Engineer: The target is the DUF7662 domain-containing protein from Chloroflexota, possibly just one domain of it, and the binder is a 67-residue minibinder.

Target: MLMAKYRPLAKFLEDSARTEGTVILSFAQIEDVTGTALPASARAYRSWWGNDSYHVQAVAWRAAGWRVFKVDMGRQVVTFIRAS

Starting binder: MTKREKLEDLLKVLLEDAKGEDLDISVEPNDSFDTLKAKVYEVFKEYYGENNGFILDIFAEIGLIDQ

Modelled complex:
């Protein structure tokens, strides 16, 4: 279940919201937070990181009140910002 | 890279995503373009669910459809 897999990332972002407006995580840091490897699609396609409502994996960060601001596929780094 | 090759590469990536699902789907040398596309949708739905519309964004990203 994709949503359950990313629950720890949602928790991390919820906790960060008390003090941070921007969170920068590498793919490796996201894997450490979730305890699981990112799927091959997340490493291959920028679209995996989109914020649209039909991206089920995006529910984790969107429900936590965050969105992906940018992803650097070459450096494997994701920038999250507070949605509001 | 041809559209068929792009679709074949996408299927390989999705099969890696879904390797824990024990799907009876593989890339075959004689697969038509339509067969490869059908396999892509099937593997995608199995791993990402039928309500995850991100597959069309991938198609646009790799140049199989216009944005």
């Amino acid at each position: 279940m994709l949503m359950a897999k990313y629950r720890p990332l949602a928790k991390f972002l919820e906790d960060s919201a008390r003090t941070e407006g921007t969170v920068i995580l590498s793919f490796a840091q996201i894997e450490d937070v979730t305890g699981t490897a990112l799927p091959a699609s997340a490493r291959a396609y920028r679209s995996w990181w989109g914020n649209d409502s039909y991206h089920v994996q995006a529910v984790a960060w969107r429900a936590a009140g965050w969105r992906v601001f940018k992803v650097d596929m070459g450096r494997q780094v994701v920038t999250f910002i507070r949605a509001s | 890279m041809t559209k068929r090759e792009k679709l074949e590469d996408l299927l390989k990536v999705l099969l890696e995503d879904a390797k824990g699902e024990d799907l009876d789907i593989s890339v075959e040398p004689n697969d038509s373009f339509d067969t490869l596309k059908a396999k892509v949708y099937e593997v995608f739905k199995e791993y990402y669910g039928e309500n995850n519309g991100f597959i069309l964004d991938i198609f646009a990203e790799i140049g199989l459809i216009d944005q």

What is the site like?

Analyst: It includes the target's helical residues Leu2, Lys5, Ala40, Ser41, Ala44, Arg46, Ser47 and Trp48, and loop residues Pro39, Tyr45, Asp52, Tyr54 and His55. All structures and binding outcomes here are computed, and none has been tested experimentally.

Engineer: Is the E16L/G53L variant an improvement over the starting design?

Analyst: No, it's predicted to be a big step backward. The binder's Glu16 rests on target Ala40, and its Gly53 makes a backbone hydrogen bond with target Tyr54. The variant has no reliable pose. Leucine may crowd the close approach glycine allows, though either change could be responsible.

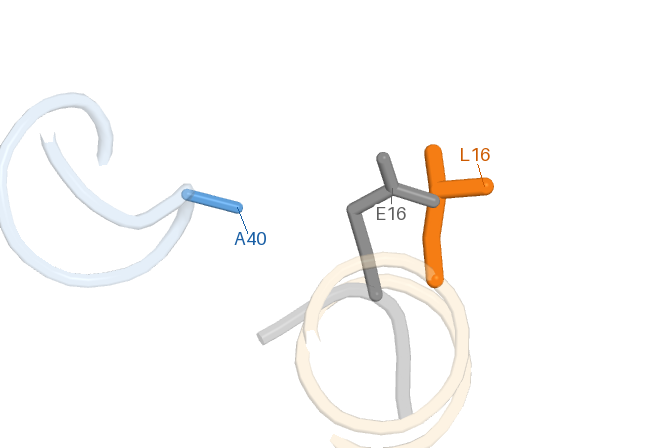
E16L overlaid on the earlier pose near Ala40, with the old side chain gray, the new one orange and target residues blue. In every panel, a dashed line is a polar contact in that particular model; a bond that most other predictions lack is treated as absent in the text.

Engineer: What happens to affinity with D17A/N52R?

Analyst: Predicted affinity falls sharply, with no dependable placement. The binder's Asp17 hydrogen-bonds to the target's Ala40 and Ser41 backbone and Ser41 side chain, which alanine cannot do. Arginine also replaces Asn52, a loop residue bonded to target Gln57.

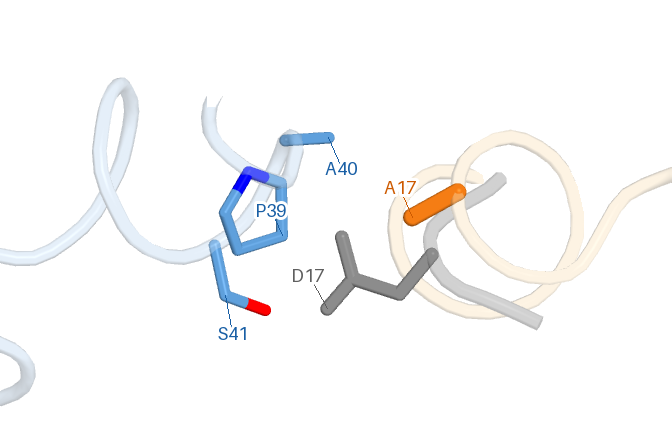
D17A overlaid on the earlier pose, with target Pro39, Ala40 and Ser41.

Engineer: Will V13I/K37V let the binder engage more strongly?

Analyst: Yes, more strongly in the prediction, making this the best design so far. Ile13 keeps valine's contacts with target Ala40, Ser41 and Tyr45 and also reaches Ala44. Its extra carbon plausibly fills the patch better, but position 37, away from the interface, may contribute too.

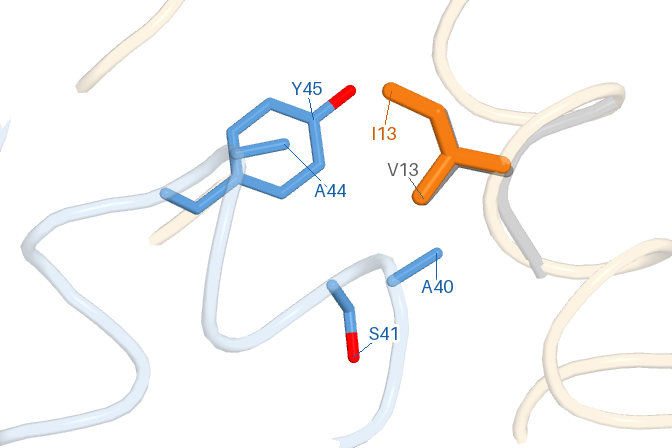
V13I with target Ala40, Ser41, Ala44 and Tyr45.

Engineer: Does Y48I/N52W improve on that?

Analyst: No, it's a predicted step backward. The binder's Tyr48 lies against target Leu2 and Trp48 and hydrogen-bonds to Ser41 and Trp48, while its Asn52 bonds to target Val56 and Gln57. Neither replacement holds a steady contact, suggesting that greasy side chains cannot stand in for this polar pair.

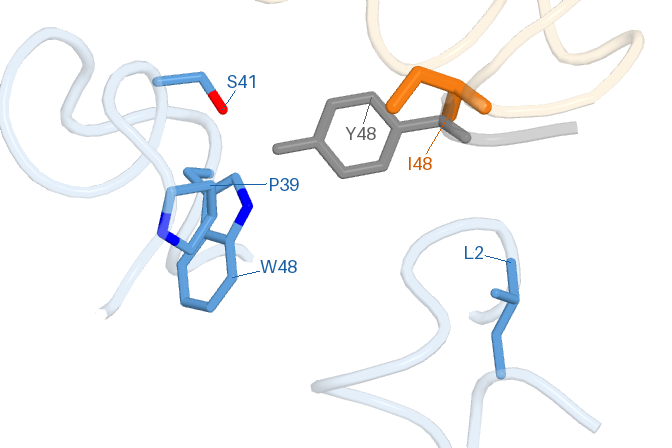
Y48I with target Leu2, Pro39, Ser41 and Trp48.

Engineer: What does F54D/I58Y do to affinity?

Analyst: Computed affinity plunges, and the pose becomes uncertain. In the binder's third helix, Phe54 sits against target Trp48, His55 and Gln57, and Ile58 against Tyr45. Aspartate would put a charge among aromatic rings, and tyrosine may be too bulky at 58.

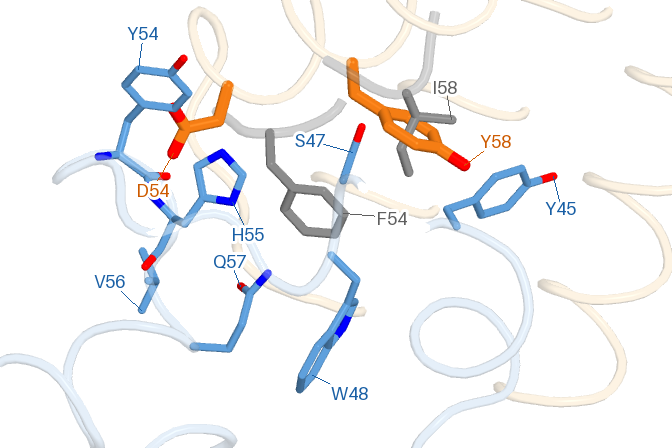
F54D/I58Y overlaid on the earlier pose, with target residues including Tyr45, Trp48 and His55.

Engineer: Will D57H/E61G strengthen the interaction?

Analyst: No, it's predicted to be much weaker. The binder's Glu61 hydrogen-bonds to the target's Arg46 and Ser47 backbone and Ser47 side chain, and glycine loses all of that. His57 touches target Ser47 and His55 but gives up aspartate's hydrogen bonds to Tyr54 and His55. Removing a negative charge near target Asp52 apparently doesn't compensate.

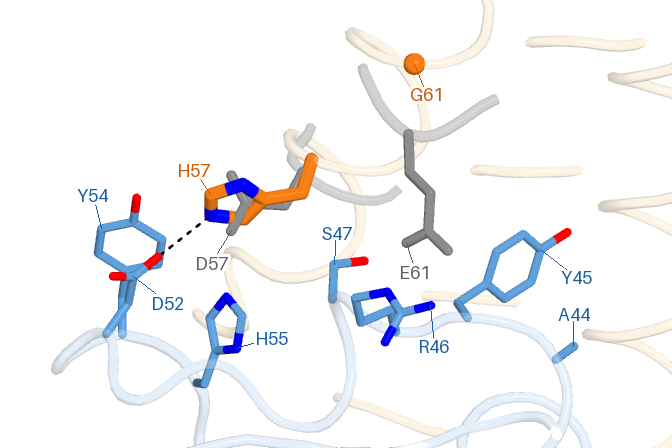
D57H/E61G with target residues including Arg46, Ser47, Asp52, Tyr54 and His55.

Engineer: Is I13T/L56K an improvement?

Analyst: No, it's on par in the prediction, so the binder keeps Ile13 and Leu56. Thr13 still touches target Ala40, Ser41 and Tyr45 but misses Ala44, and position 56 has no steady contact either way. Reaching Ala44 therefore seems optional.

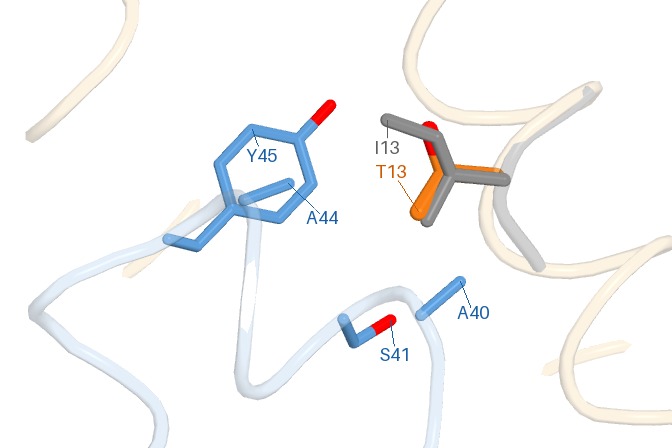
I13T with target Ala40, Ser41, Ala44 and Tyr45.

Engineer: What happens to affinity when D9E/E16T is introduced?

Analyst: Predicted affinity rises, and this becomes the best design so far. The binder's Glu9 grazes target Tyr45 as aspartate does, and Thr16 rests on target Ala40 as glutamate does. These contacts don't explain the gain.

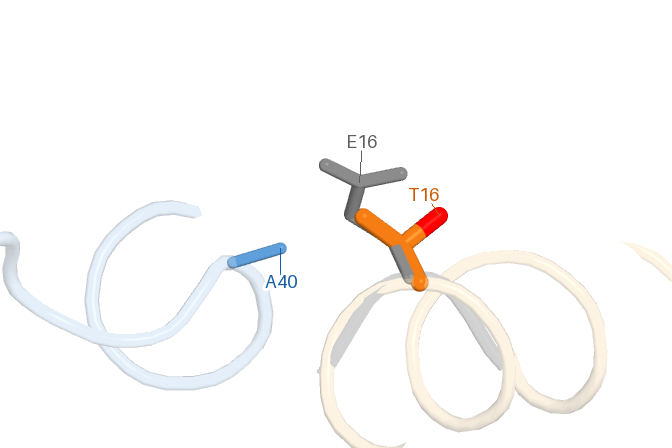
E16T beside target Ala40.

Engineer: Will L10N/E46L let it bind more strongly?

Analyst: No, far less strongly by prediction, with no convincing pose. The binder's Leu10 leans on target Tyr45, while its Glu46 has no steady contact. Polar asparagine may suit the ring poorly, or either change may disturb the binder's fold.

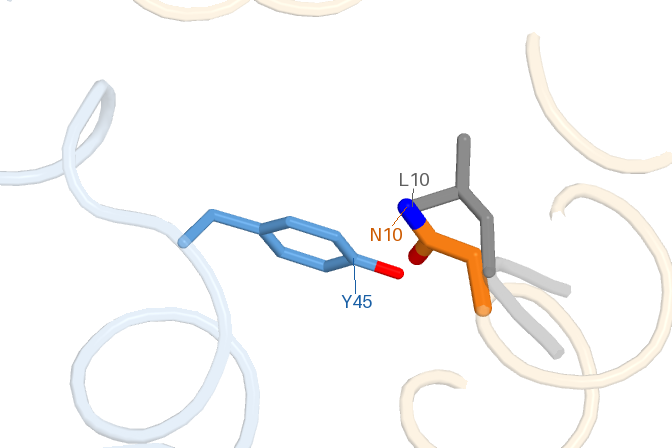
L10N overlaid on the earlier pose beside target Tyr45.

Engineer: Is Y47R/I62V a step forward?

Analyst: No, it's a large predicted setback. The binder's Tyr47 hydrogen-bonds to target Lys5 and covers Pro39. Arginine instead brings a positive charge near that lysine, probably repelling it, and the binder's Tyr48 loses hold of target Trp48. Val62 retains isoleucine's contact with target Tyr45.

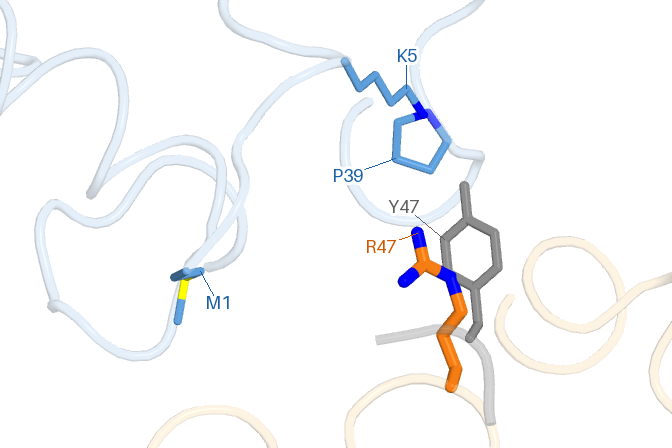
Y47R with target Met1, Lys5 and Pro39.

Engineer: How does affinity respond to E21F/Y47Q?

Analyst: Modelled affinity falls. The binder's position 21 has no steady contact before or after. Gln47 only brushes target Leu2, losing Lys5 and Pro39. Since glutamine is neutral, the missing ring may matter here as well as charge.

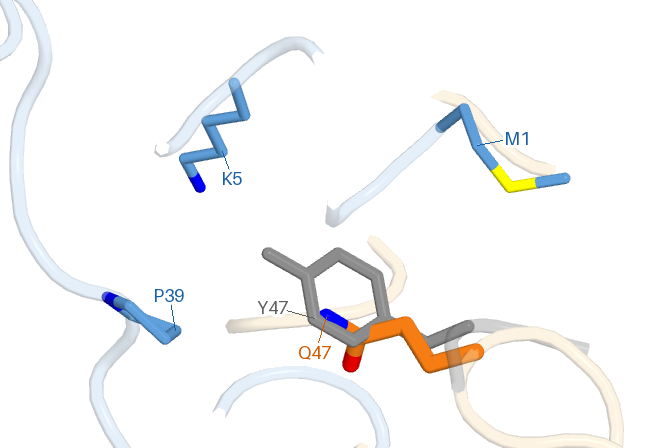
Y47Q with target Met1, Lys5 and Pro39.

Engineer: Will E46S/E61D give a stronger hold?

Analyst: No, a weaker one is predicted. The binder's position 46 stays off the interface, while Asp61 only skims target Ser47, losing glutamate's hydrogen bonds and its packing against Tyr45 and Arg46. The charge is the same, but the shorter side chain probably cannot reach.

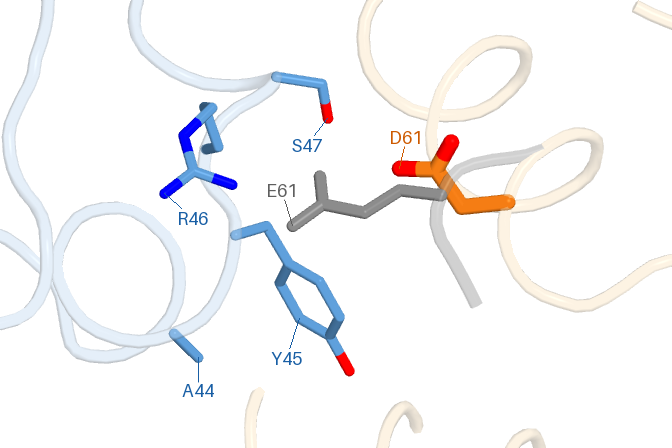
E61D with target Ala44, Tyr45, Arg46 and Ser47.

Engineer: Is L10V/T16A an improvement over the best design so far?

Analyst: Yes, a predicted improvement, and both changes carry forward. The smaller Val10 and Ala16 only graze target Tyr45 and Ala40, where their predecessors pack. The binder's Asn52 now touches target Tyr54 and bonds to its backbone, while its Tyr47 loses the Lys5 bond. Trimming the first helix may let the binder settle differently, but the contacts give no clear cause.

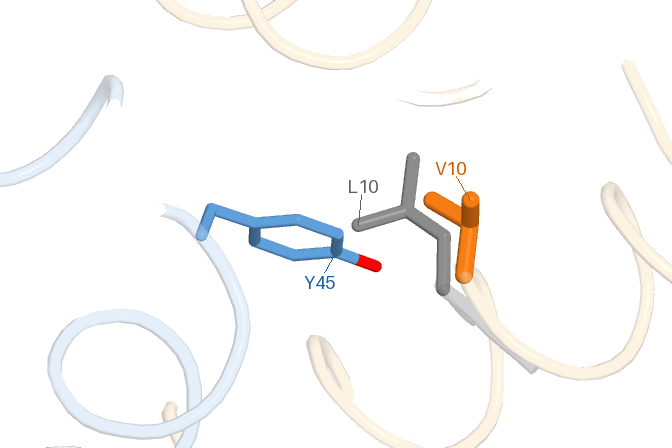
L10V beside target Tyr45.

Engineer: What happens to affinity with D57E/I58Y?

Analyst: Predicted affinity drops steeply, leaving no trustworthy pose. The binder's Asp57 bonds to target Tyr54 near Asp52, and its Ile58 meets Tyr45. Both replacements are larger. Tyrosine at 58 again accompanies a collapse, which suggests crowding without isolating it.

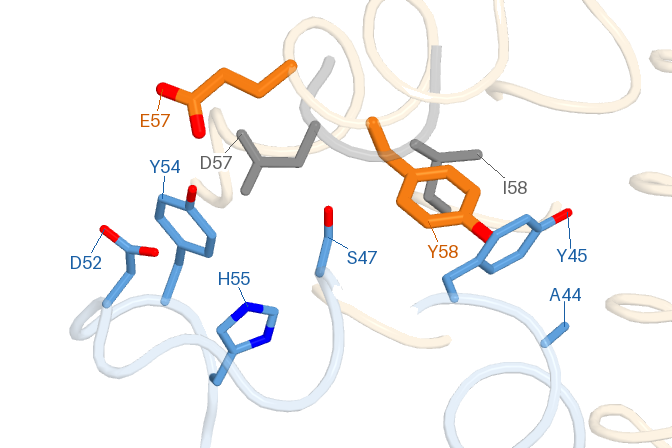
D57E/I58Y overlaid on the earlier pose, with target residues including Tyr45, Asp52 and Tyr54.

Engineer: Will D17Q/N52V let the binder grip more tightly?

Analyst: No, it's expected to grip far less tightly, and its position is unresolved. Glutamine is longer than the binder's Asp17 and lacks the charge that likely suits the backbone at target Ala40 and Ser41. Valine also removes the polar side chain at 52, beside target Tyr54.

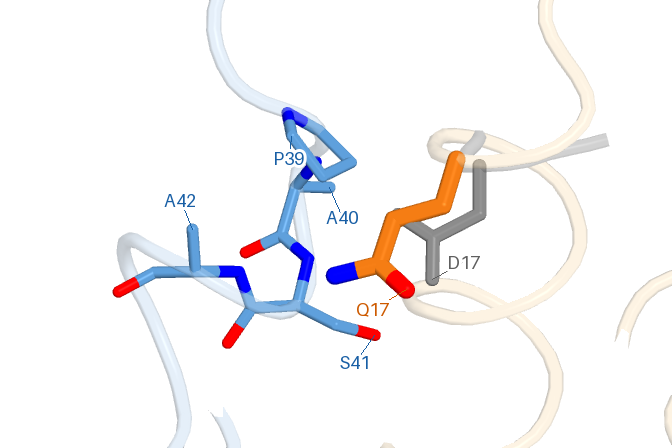
D17Q overlaid on the earlier pose, with target Pro39, Ala40, Ser41 and Ala42.

Engineer: Does D17S/F54M do better?

Analyst: No, it's predicted to do much worse, without a credible pose. The binder's Phe54 now contacts target Ser41, Tyr45, Ser47, Trp48, Tyr54 and His55, and flexible methionine may not replace that flat ring. Serine at 17 probably can't reproduce aspartate's hydrogen bonds either.

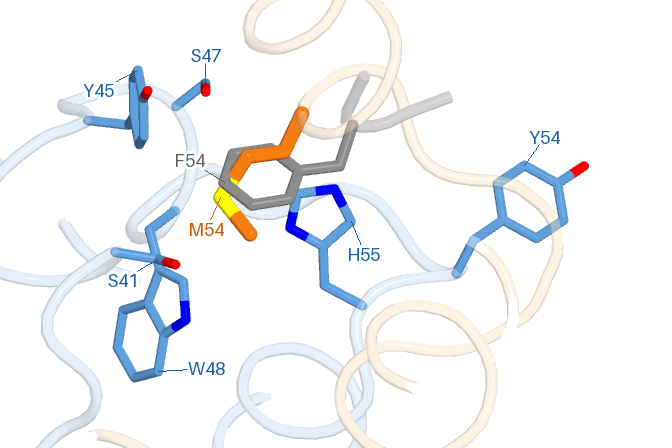
F54M with target Ser41, Tyr45, Ser47, Trp48, Tyr54 and His55.

Engineer: What does I13E/E61D do to affinity?

Analyst: Computed affinity falls a long way, and no firm pose emerges. Glutamate would put a charge where the binder's Ile13 meets target Ala40, Ser41, Ala44 and Tyr45. Asp61 presumably again falls short of target Arg46 and Ser47, so the loss can't be assigned to position 13 alone.

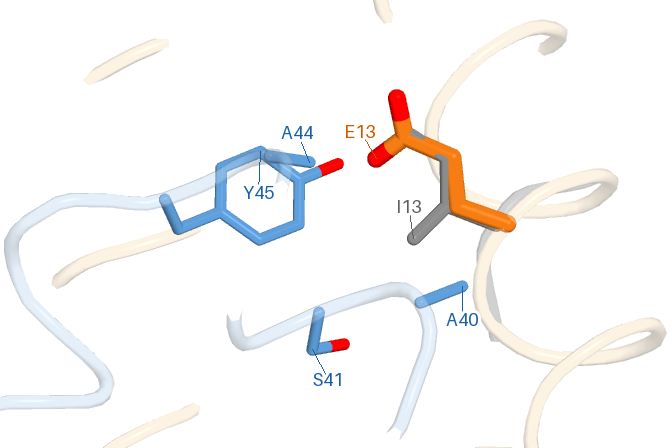
I13E overlaid on the earlier pose, with target Ala40, Ser41, Ala44 and Tyr45.

Engineer: Will Y47I/D57S let the binder engage more strongly?

Analyst: No, much less strongly in the prediction. The binder's Tyr47 lightly touches target Leu2, Lys5 and Pro39, and isoleucine brushes only Leu2. Ser57 makes a backbone bond to target Ser47 but loses aspartate's bond to Tyr54. That loss may outweigh escaping the like charge of target Asp52.

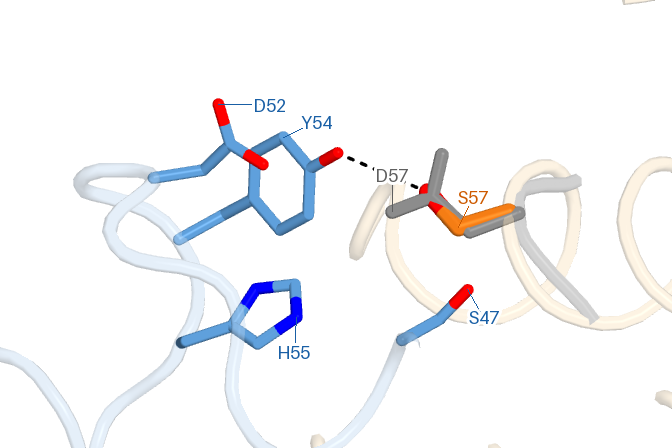
D57S with target Ser47, Asp52, Tyr54 and His55.

Engineer: Which design is best overall?

Analyst: The one carrying D9E/L10V/V13I/E16A/K37V. It is predicted to bind far better than the start, with a confidently modelled interface.

Final binder: MTKREKLEEVLKILLADAKGEDLDISVEPNDSFDTLVAKVYEVFKEYYGENNGFILDIFAEIGLIDQ

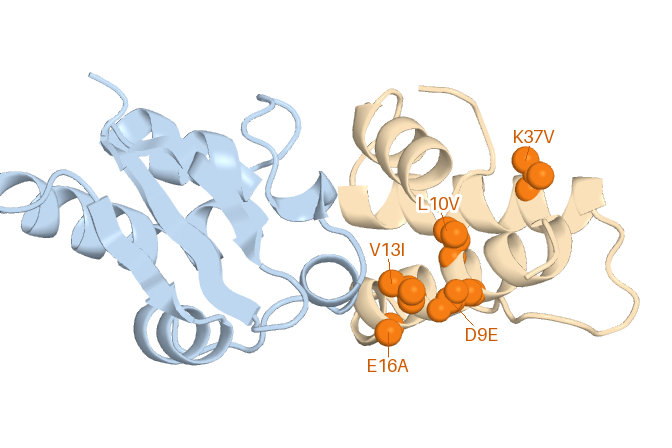
The final complex, with the target pale blue, the binder pale orange and side chains that differ from the start as orange spheres.

Engineer: So what does this target want from a binder?

Analyst: The predictions favor carboxylates of the right length against its backbone: Asp17 at target Ala40 and Ser41, and Glu61 at target Arg46 and Ser47. They favor the binder's Phe54 among the target's aromatic rings, and its Ile13, Ile58 and Ile62 around target Tyr45, though threonine seems tolerated at 13. The binder's Asn52 and Asp57 meet target Tyr54, its tyrosines at 47 and 48 appear worth keeping, and small side chains suit 10 and 16.

They disfavor charges at binder positions 13 and 54, a positive charge facing target Lys5, extra bulk at binder positions 53 and 58, and replacing Asp17 or shortening Glu61. Because the changes come in pairs, each single-position preference remains an inference.